Biochemist: The target is a 2,4'-dihydroxyacetophenone dioxygenase family protein from Nonomuraea.

Target sequence: MHSSAQEELYLTASKVPWVPQGDGIYFKPLRINRRAGSWINLLKVQRAGRVNRHRHLGPVEAYVLEGSWRYLERDWVAKAGDFVFEADNDIHTLEVVGDAEMITLFSIHGPFEYLDDRDNIIGTETADSKLDRYVRHCEQFGIELAPIIF

Starting binder: SEERKAIEKIAEAIKKEVSKGLGREPNEEEMKKIASVAMTVFYFLLYYGPKYTQEKVKNFLKKHLGLSDELAEKAAKEIMKEFKKYEERMAQ

The two are predicted to dock like this:
Amino acid sequence: MHSSAQEELYLTASKVPWVPQGDGIYFKPLRINRRAGSWINLLKVQRAGRVNRHRHLGPVEAYVLEGSWRYLERDWVAKAGDFVFEADNDIHTLEVVGDAEMITLFSIHGPFEYLDDRDNIIGTETADSKLDRYVRHCEQFGIELAPIIF
Amino acid sequence: SEERKAIEKIAEAIKKEVSKGLGREPNEEEMKKIASVAMTVFYFLLYYGPKYTQEKVKNFLKKHLGLSDELAEKAAKEIMKEFKKYEERMAQ
């Protein structure tokens, strides 16, 4: 099996912009793997912010860097230093808790789908849609792209 | 890949005009910058589509490489040609 164009990445993350996602949510992409349909980003969510109910089609790993958050569907709170793993097809709603915004590294292995009350898909995010947002933001502000596109 | 080949062609177009501006061949660090700018412009063209015009390419080259208006314009024209070739190959 031949490897893609780039097998190694060293990145100074401070040089990658925070890209707005809407509703006080920002992501900083660290690696976007189009072939695998996966991506790794820092996610920043404003104080009292929420990532609306959605289903991940693949597993998710998370490591909390700052702040605290919970899934409304679970009875634990993730805080700085905590690790979270979620199997595929998990449905959750993320809510920031406490007095500060949260920042968490997420590794996402497949699309996720925003759901309405009846579990109809009302929006989808993929490695390609995240790449599109990143490129559009950088084009708007004249920012060079980091070598994170696989 | 076809993307990598297109980016390399774009980088060569940029290198040509940078060399003229410098009066010499670019050094290793300058070549890394040229490669980075070529990759950036390729993806701007790919994802922003018709809205990312030749004029925007020219201005990006001036901002990040310090090319004169004349040299940046010439590079931008060649970049647009190379990207069109890429599009045509991918449409087959």
């Amino acid at each position: 099996m031949h490897s893609s164009a780039q097998e190694e990445l060293y990145l100074t993350a401070s040089k990658v912009p925070w890209v707005p996602q809407g509703d006080g949510i920002y992501f900083k992409p660290l690696r976007i793997n189009r072939r695998a349909g996966s991506w790794i980003n820092l996610l920043k969510v404003q104080r009292a912010g929420r990532v609306n109910r959605h289903r991940h089609l693949g597993p998710v790993e998370a490591y909390v860097l700052e702040g605290s958050w919970r899934y409304l569907e679970r009875d634990w709170v993730a805080k700085a230093g905590d690790f979270v793993f979620e199997a595929d097809n998990d449905i959750h709603t993320l809510e920031v808790v406490g007095d500060a915004e949260m920042i968490t590294l997420f590794s996402i292995h497949g699309p996720f789908e925003y759901l309405d009350d009846r579990d109809n898909i009302i929006g989808t995010e993929t490695a390609d849609s995240k790449l599109d947002r990143y490129v559009r933001h950088c084009e708007q502000f004249g920012i060079e792209l980091a070598p994170i596109i696989f | 890949s076809e993307e990598r080949k297109a980016i390399e062609k774009i980088a060569e177009a940029i290198k040509k005009e940078v060399s003229k501006g410098l009066g010499r061949e670019p050094n290793e660090e300058e070549m890394k910058k040229i490669a980075s700018v070529a990759m950036t412009v390729f993806y701007f063209l790919l994802y922003y589509g018709p809205k990312y015009t030749q004029e925007k390419v020219k201005n990006f080259l001036k901002k990040h490489l310090g090319l004169s208006d004349e040299l940046a314009e010439k590079a931008a024209k060649e970049i647009m040609k190379e990207f069109k070739k890429y599009e045509e190959r991918m449409a087959q």

Structural biologist: All the structures and binding outcomes here are computed, not measured.

Biochemist: What does Y43E/Y47S/Y52K do to the binder?

Structural biologist: The modelled interaction gets far weaker, with no reliable placement on the target. Y43 had hydrogen-bonded to target R34 and rested against L145 and I149, Y47 covered target L131, D132 and V135, and Y52 met target E139. Losing aromatic cover over hydrophobic residues probably hurts, though no single mutation can be blamed.

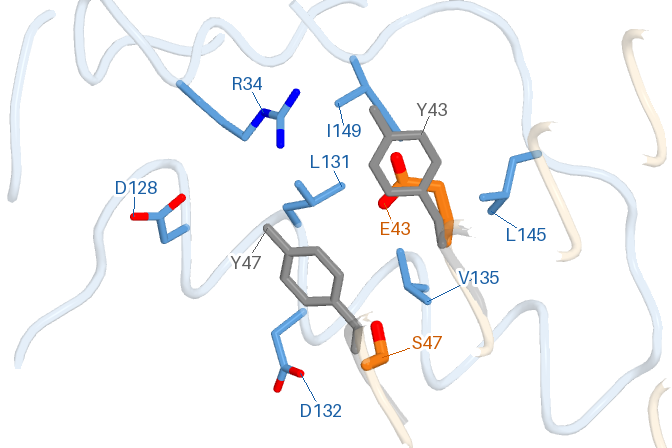
Y43E and Y47S overlaid on the parent's pose near target R34, V135 and L145, with old side chains gray, new ones orange and target residues blue. Only one of the repeated predictions is pictured each time, with dashes for its possible hydrogen bonds; the discussion ignores those that don't recur across predictions.

Biochemist: And M39A/F44Y/K63Q?

Structural biologist: Again the modelled interaction weakens greatly, and the pose is uncertain. In the parent, M39 lies against target L145 and P147, F44 sits among target V135, C138, E139 and L145, and K63 hydrogen-bonds to the backbone of target G142. Alanine may leave a gap, or tyrosine's hydroxyl may suit that largely hydrophobic spot poorly.

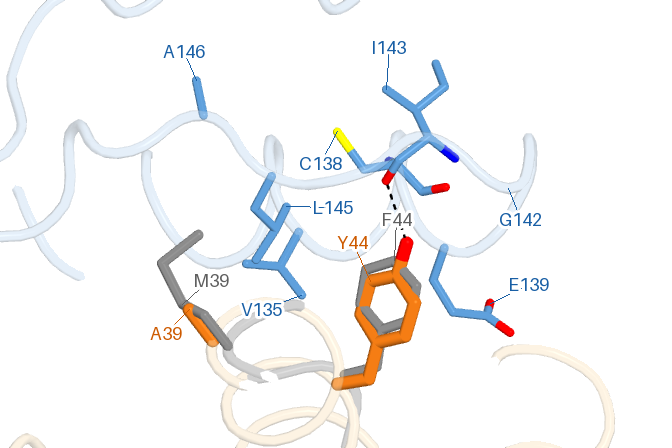
F44Y and M39A near target V135, C138 and L145.

Biochemist: What about Y48M, in helix 2?

Structural biologist: The modelled interaction gets much stronger, and this variant becomes the parent. Methionine keeps tyrosine's contacts with target R136 and E139 but gives up its hydrogen bond to E139. I infer that a flexible, nonpolar chain fits their aliphatic stems better than a rigid ring.

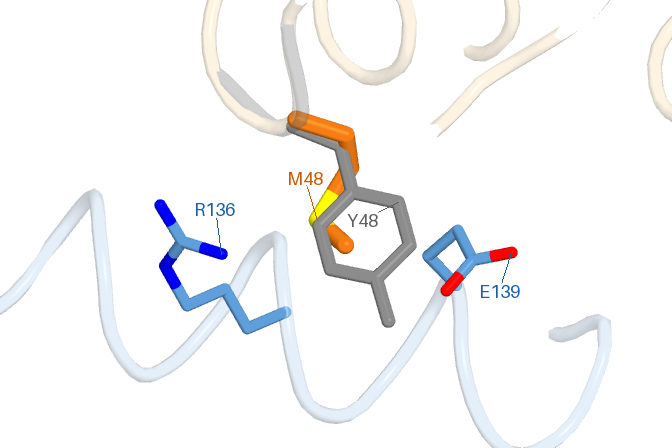
Y48M beside target R136 and E139.

Biochemist: How does F60Y fare, in helix 3?

Structural biologist: It weakens the modelled interaction, so F60 stays. Phenylalanine lies against target G142, I143 and E144, which tyrosine only grazes. Binder K63 and H64 also lose their hydrogen bonds to G142 and E144, and K33 no longer nestles against E144. The added hydroxyl may disturb the fit along this target loop.

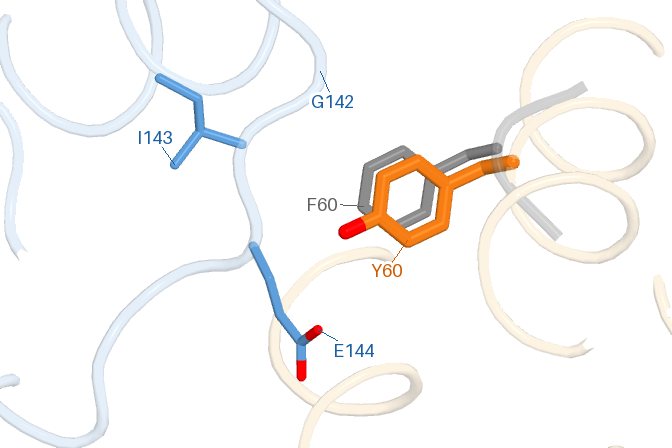
F60Y beside target G142, I143 and E144.

Biochemist: And Y47I?

Structural biologist: The modelled interaction is essentially unchanged, and the parent stands. Isoleucine loses tyrosine's hydrogen bond to target D128 and its contact with L131, but keeps D132, V135 and the backbone hydrogen bond to R136, which it now also leans on. Binder H64 loses its hydrogen bond to target E144. The ring seems dispensable.

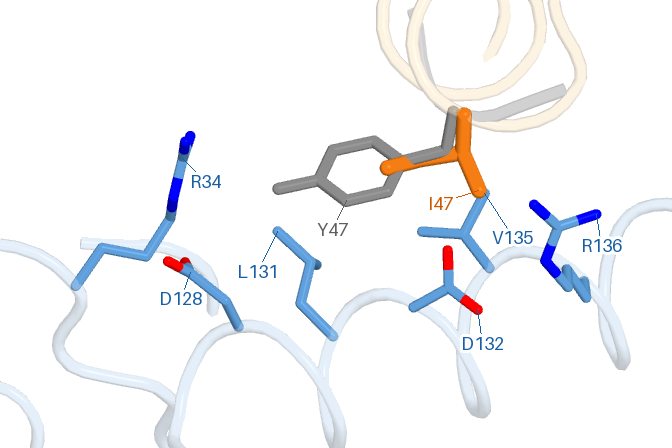
Y47I among target D128, L131, D132, V135 and R136.

Biochemist: What happens with K33R/S36T/F44L?

Structural biologist: A far weaker modelled interaction, with no dependable pose. Binder K33 had formed a salt bridge with target E144, and S36 a hydrogen bond. Their replacements keep the chemistry but change the shape, while leucine may underfill F44's site. This variant cannot separate those effects.

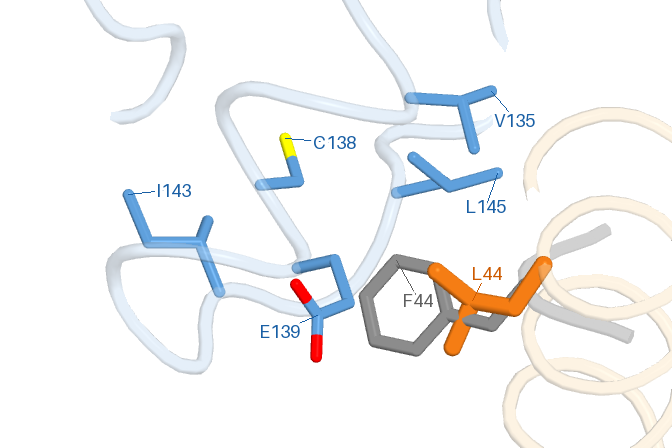
F44L near target V135, C138, E139 and L145.

Biochemist: And V37N/T40N/F44I?

Structural biologist: The modelled interaction falls off sharply, and the binder's position is unresolved. V37 only skims target E144, but T40 sits against E144 and L145 and hydrogen-bonds to the L145 backbone. Asparagine may not reproduce that fit, and F44's ring is gone too.

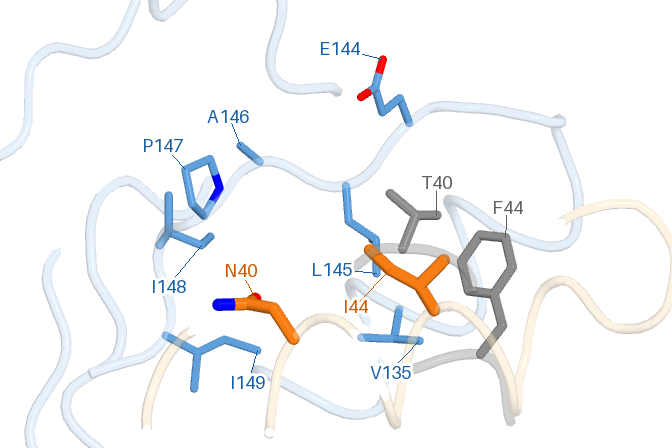
F44I and T40N near target V135, E144 and L145.

Biochemist: What does K56I do?

Structural biologist: It makes the modelled interaction far weaker, leaving no trustworthy pose. K56, in helix 3, forms a salt bridge with target E139, which isoleucine cannot do. Since nothing else changes, that charge pair is probably important.

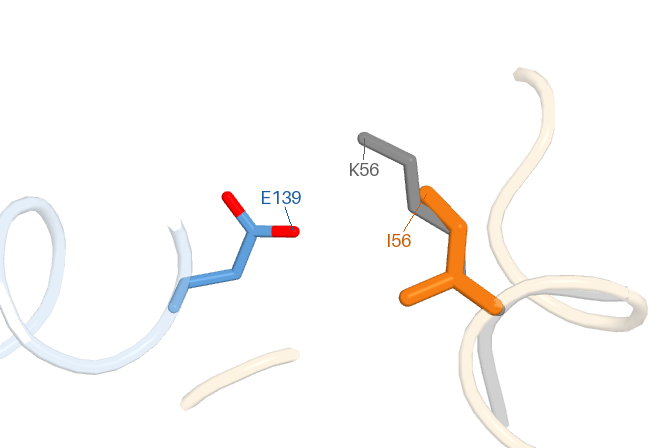
K56I overlaid on the parent's pose beside target E139.

Biochemist: How about Y47H?

Structural biologist: The modelled interaction holds about level, so the parent is retained. Histidine keeps the contacts with target L131, D132 and V135 and the backbone bond to R136, and hydrogen-bonds to D132 instead of D128. Binder F60 and H64 lose their contacts with target E144. Position 47 apparently accepts varied chemistry, perhaps because it faces both charged and hydrophobic residues.

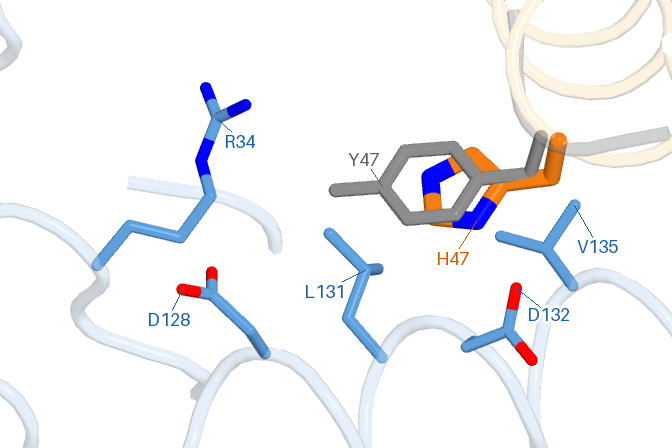
Y47H near target D128, L131, D132 and V135.

Biochemist: And E8D/L46Y/Y47I/F83Y?

Structural biologist: The modelled interaction gets stronger, and all four pass into the new parent. I47 lacks the hydrogen bond to target D128 but touches L131, D132, V135 and R136. Y46 brushes target R34, where leucine had no stable contact, and binder positions 8 and 83 have none before or after. Y47I alone was neutral, so the gain presumably involves the others, but the contacts don't show how.

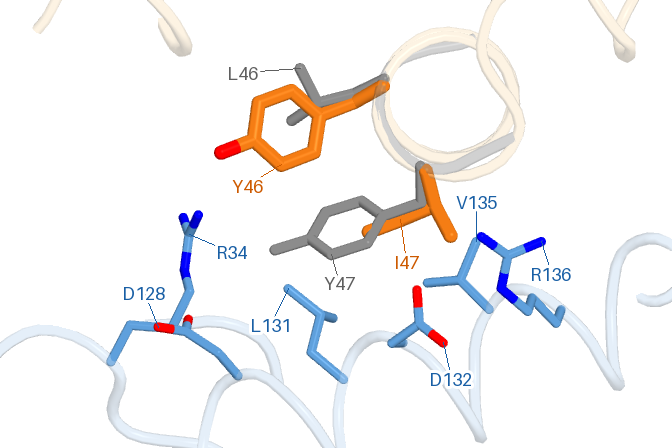
Y47I and L46Y near target R34, L131, V135 and R136.

Biochemist: What about K33R/S36T/Y52N?

Structural biologist: The modelled interaction gets much weaker, without a credible pose. The mutations alter two binder partners of target E144 and remove the loop tyrosine resting on target E139. K33R/S36T appeared in an earlier large loss, which makes the pair suspect, but each time it came with another mutation.

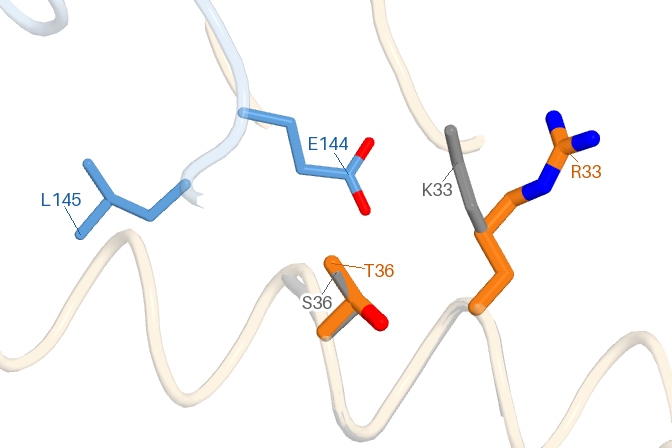
S36T and K33R overlaid on the parent's pose near target E144 and L145.

Biochemist: And R4Q, in helix 1?

Structural biologist: The modelled interaction hardly moves, and R4 stays. Arginine grazes target Q6 and glutamine grazes target S3, so there seems little to gain or lose.

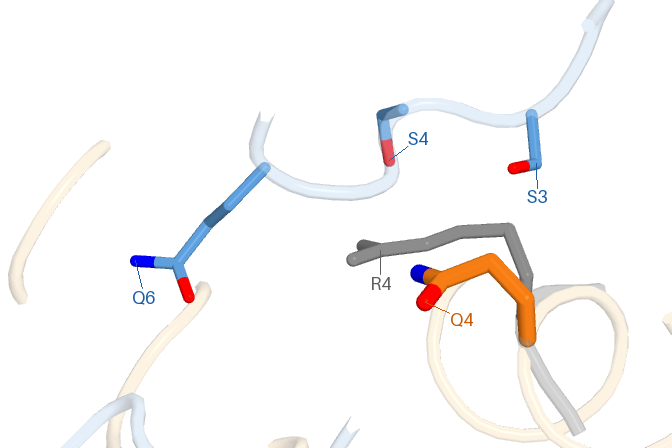
R4Q near target S3, S4 and Q6.

Biochemist: How does M39I/F44Y/F60I/K63R turn out?

Structural biologist: It greatly weakens the modelled interaction, and no placement is convincing. The parent's M39 and F44 both meet target L145, while F60 and K63 meet target G142. Branched isoleucines and longer side chains at 44 and 63 could upset both patches, but their shares are unknown.

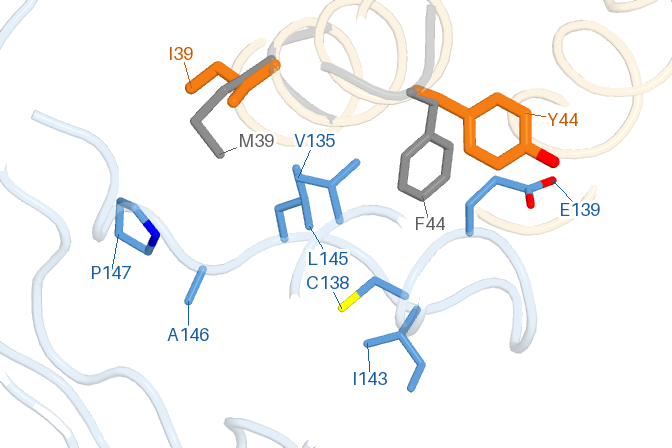
F44Y and M39I overlaid on the parent's pose near target V135, L145 and P147.

Biochemist: And S1N?

Structural biologist: There is no appreciable change in the modelled interaction, and the parent stays. Neither residue at the binder's N-terminus makes lasting contact with the target.

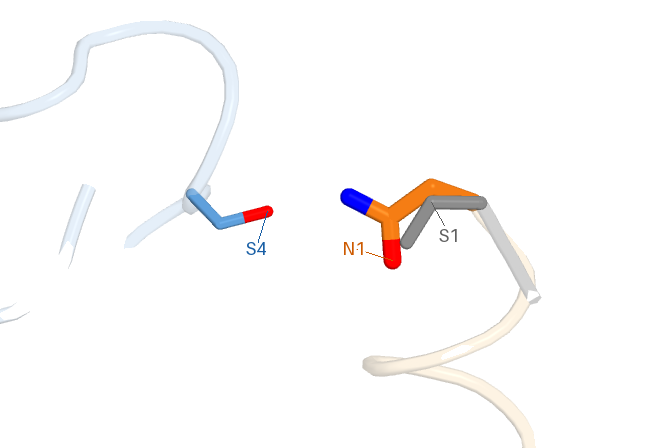
S1N with target S4.

Biochemist: What does V57A/E87Q/R89K do?

Structural biologist: It strengthens the modelled interaction and becomes the parent. Position 57 is in helix 3, the others are in helix 4, and none holds a contact with the target before or after. The contacts don't explain the gain, though an effect on the binder's own packing or charge is possible.

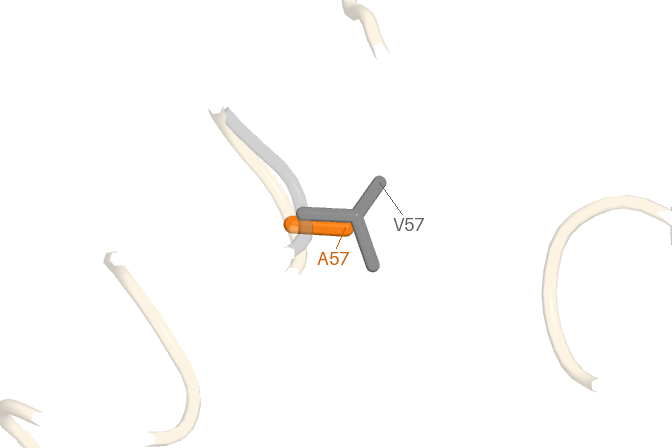
V57A, with no target residue close enough to draw.

Biochemist: And F44L by itself?

Structural biologist: The modelled interaction gets far weaker, and the pose becomes unreliable. Leucine is still hydrophobic, so the site formed by target V135, C138, E139 and L145 probably needs phenylalanine's size and flat shape. This mutation might suffice to explain the loss with K33R/S36T/F44L, although the parent differed.

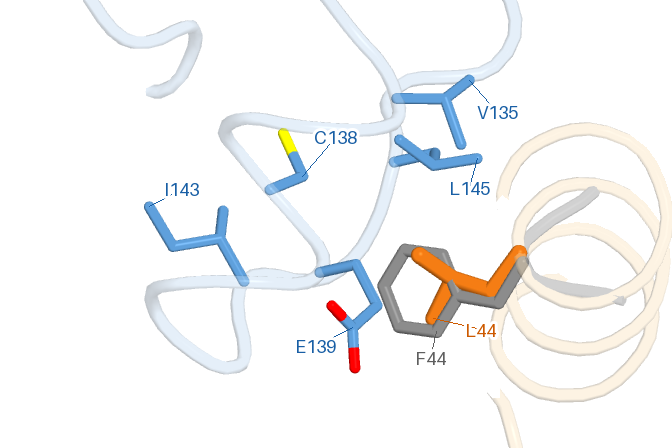
F44L overlaid on the parent's pose near target V135, C138, E139 and L145.

Biochemist: What about Y43I/F44T/I47L/K63E?

Structural biologist: Here the modelled interaction is far weaker, with no well-defined pose. The variant removes both neighbouring rings over target V135 and L145, along with Y43's ability to hydrogen-bond to target R34. It also reshapes binder position 47 and puts an acid where K63 bonded to the backbone of target G142. Several of these could contribute.

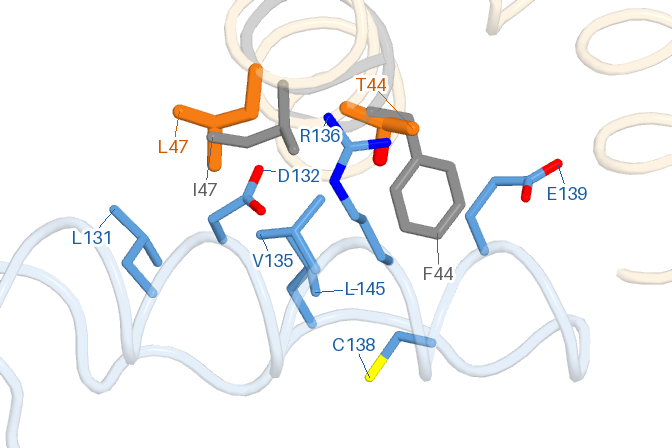
I47L and F44T near target L131, V135, R136 and L145.

Biochemist: Which design comes out best?

Structural biologist: The one combining Y48M, E8D/L46Y/Y47I/F83Y and V57A/E87Q/R89K. Its modelled interaction is far stronger than the starting binder's, and its interface is confidently predicted.

Final sequence: SEERKAIDKIAEAIKKEVSKGLGREPNEEEMKKIASVAMTVFYFLYIMGPKYTQEKAKNFLKKHLGLSDELAEKAAKEIMKEYKKYQEKMAQ

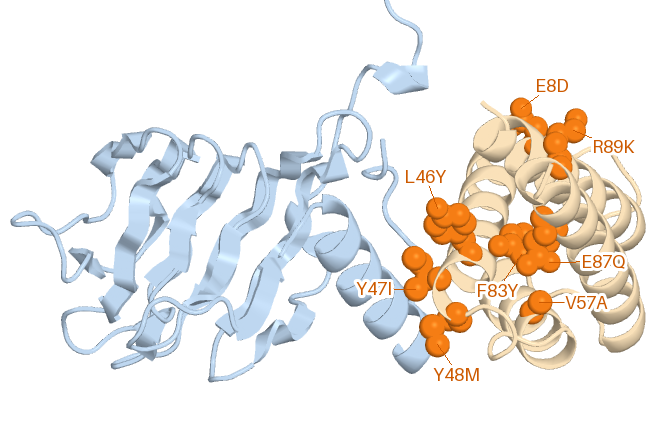
The final complex, with the target pale blue, the binder pale orange and side chains that differ from the start as orange spheres.

Biochemist: So what does this target want from a binder?

Structural biologist: The predictions favor a binder whose helix 2 covers the hydrophobic surface around target V135 and L145. They favor phenylalanine at 44, since every variant replacing it fared far worse, and methionine over tyrosine at 48. Position 47 accepts tyrosine, histidine or isoleucine. From helix 3, they favor K56's positive charge against target E139 and phenylalanine at 60 against the target's G142 loop.

Binder M39, T40 and Y43 add nonpolar contact around target L145, Y52 rests on target E139, K33 and S36 supply polar partners for target E144, and K63 bonds to the target backbone. These were changed only in groups, so their individual requirements are less certain. The predictions argue against shrinking the side chain at 44, replacing K56 with a hydrophobic residue or adding a hydroxyl at 60.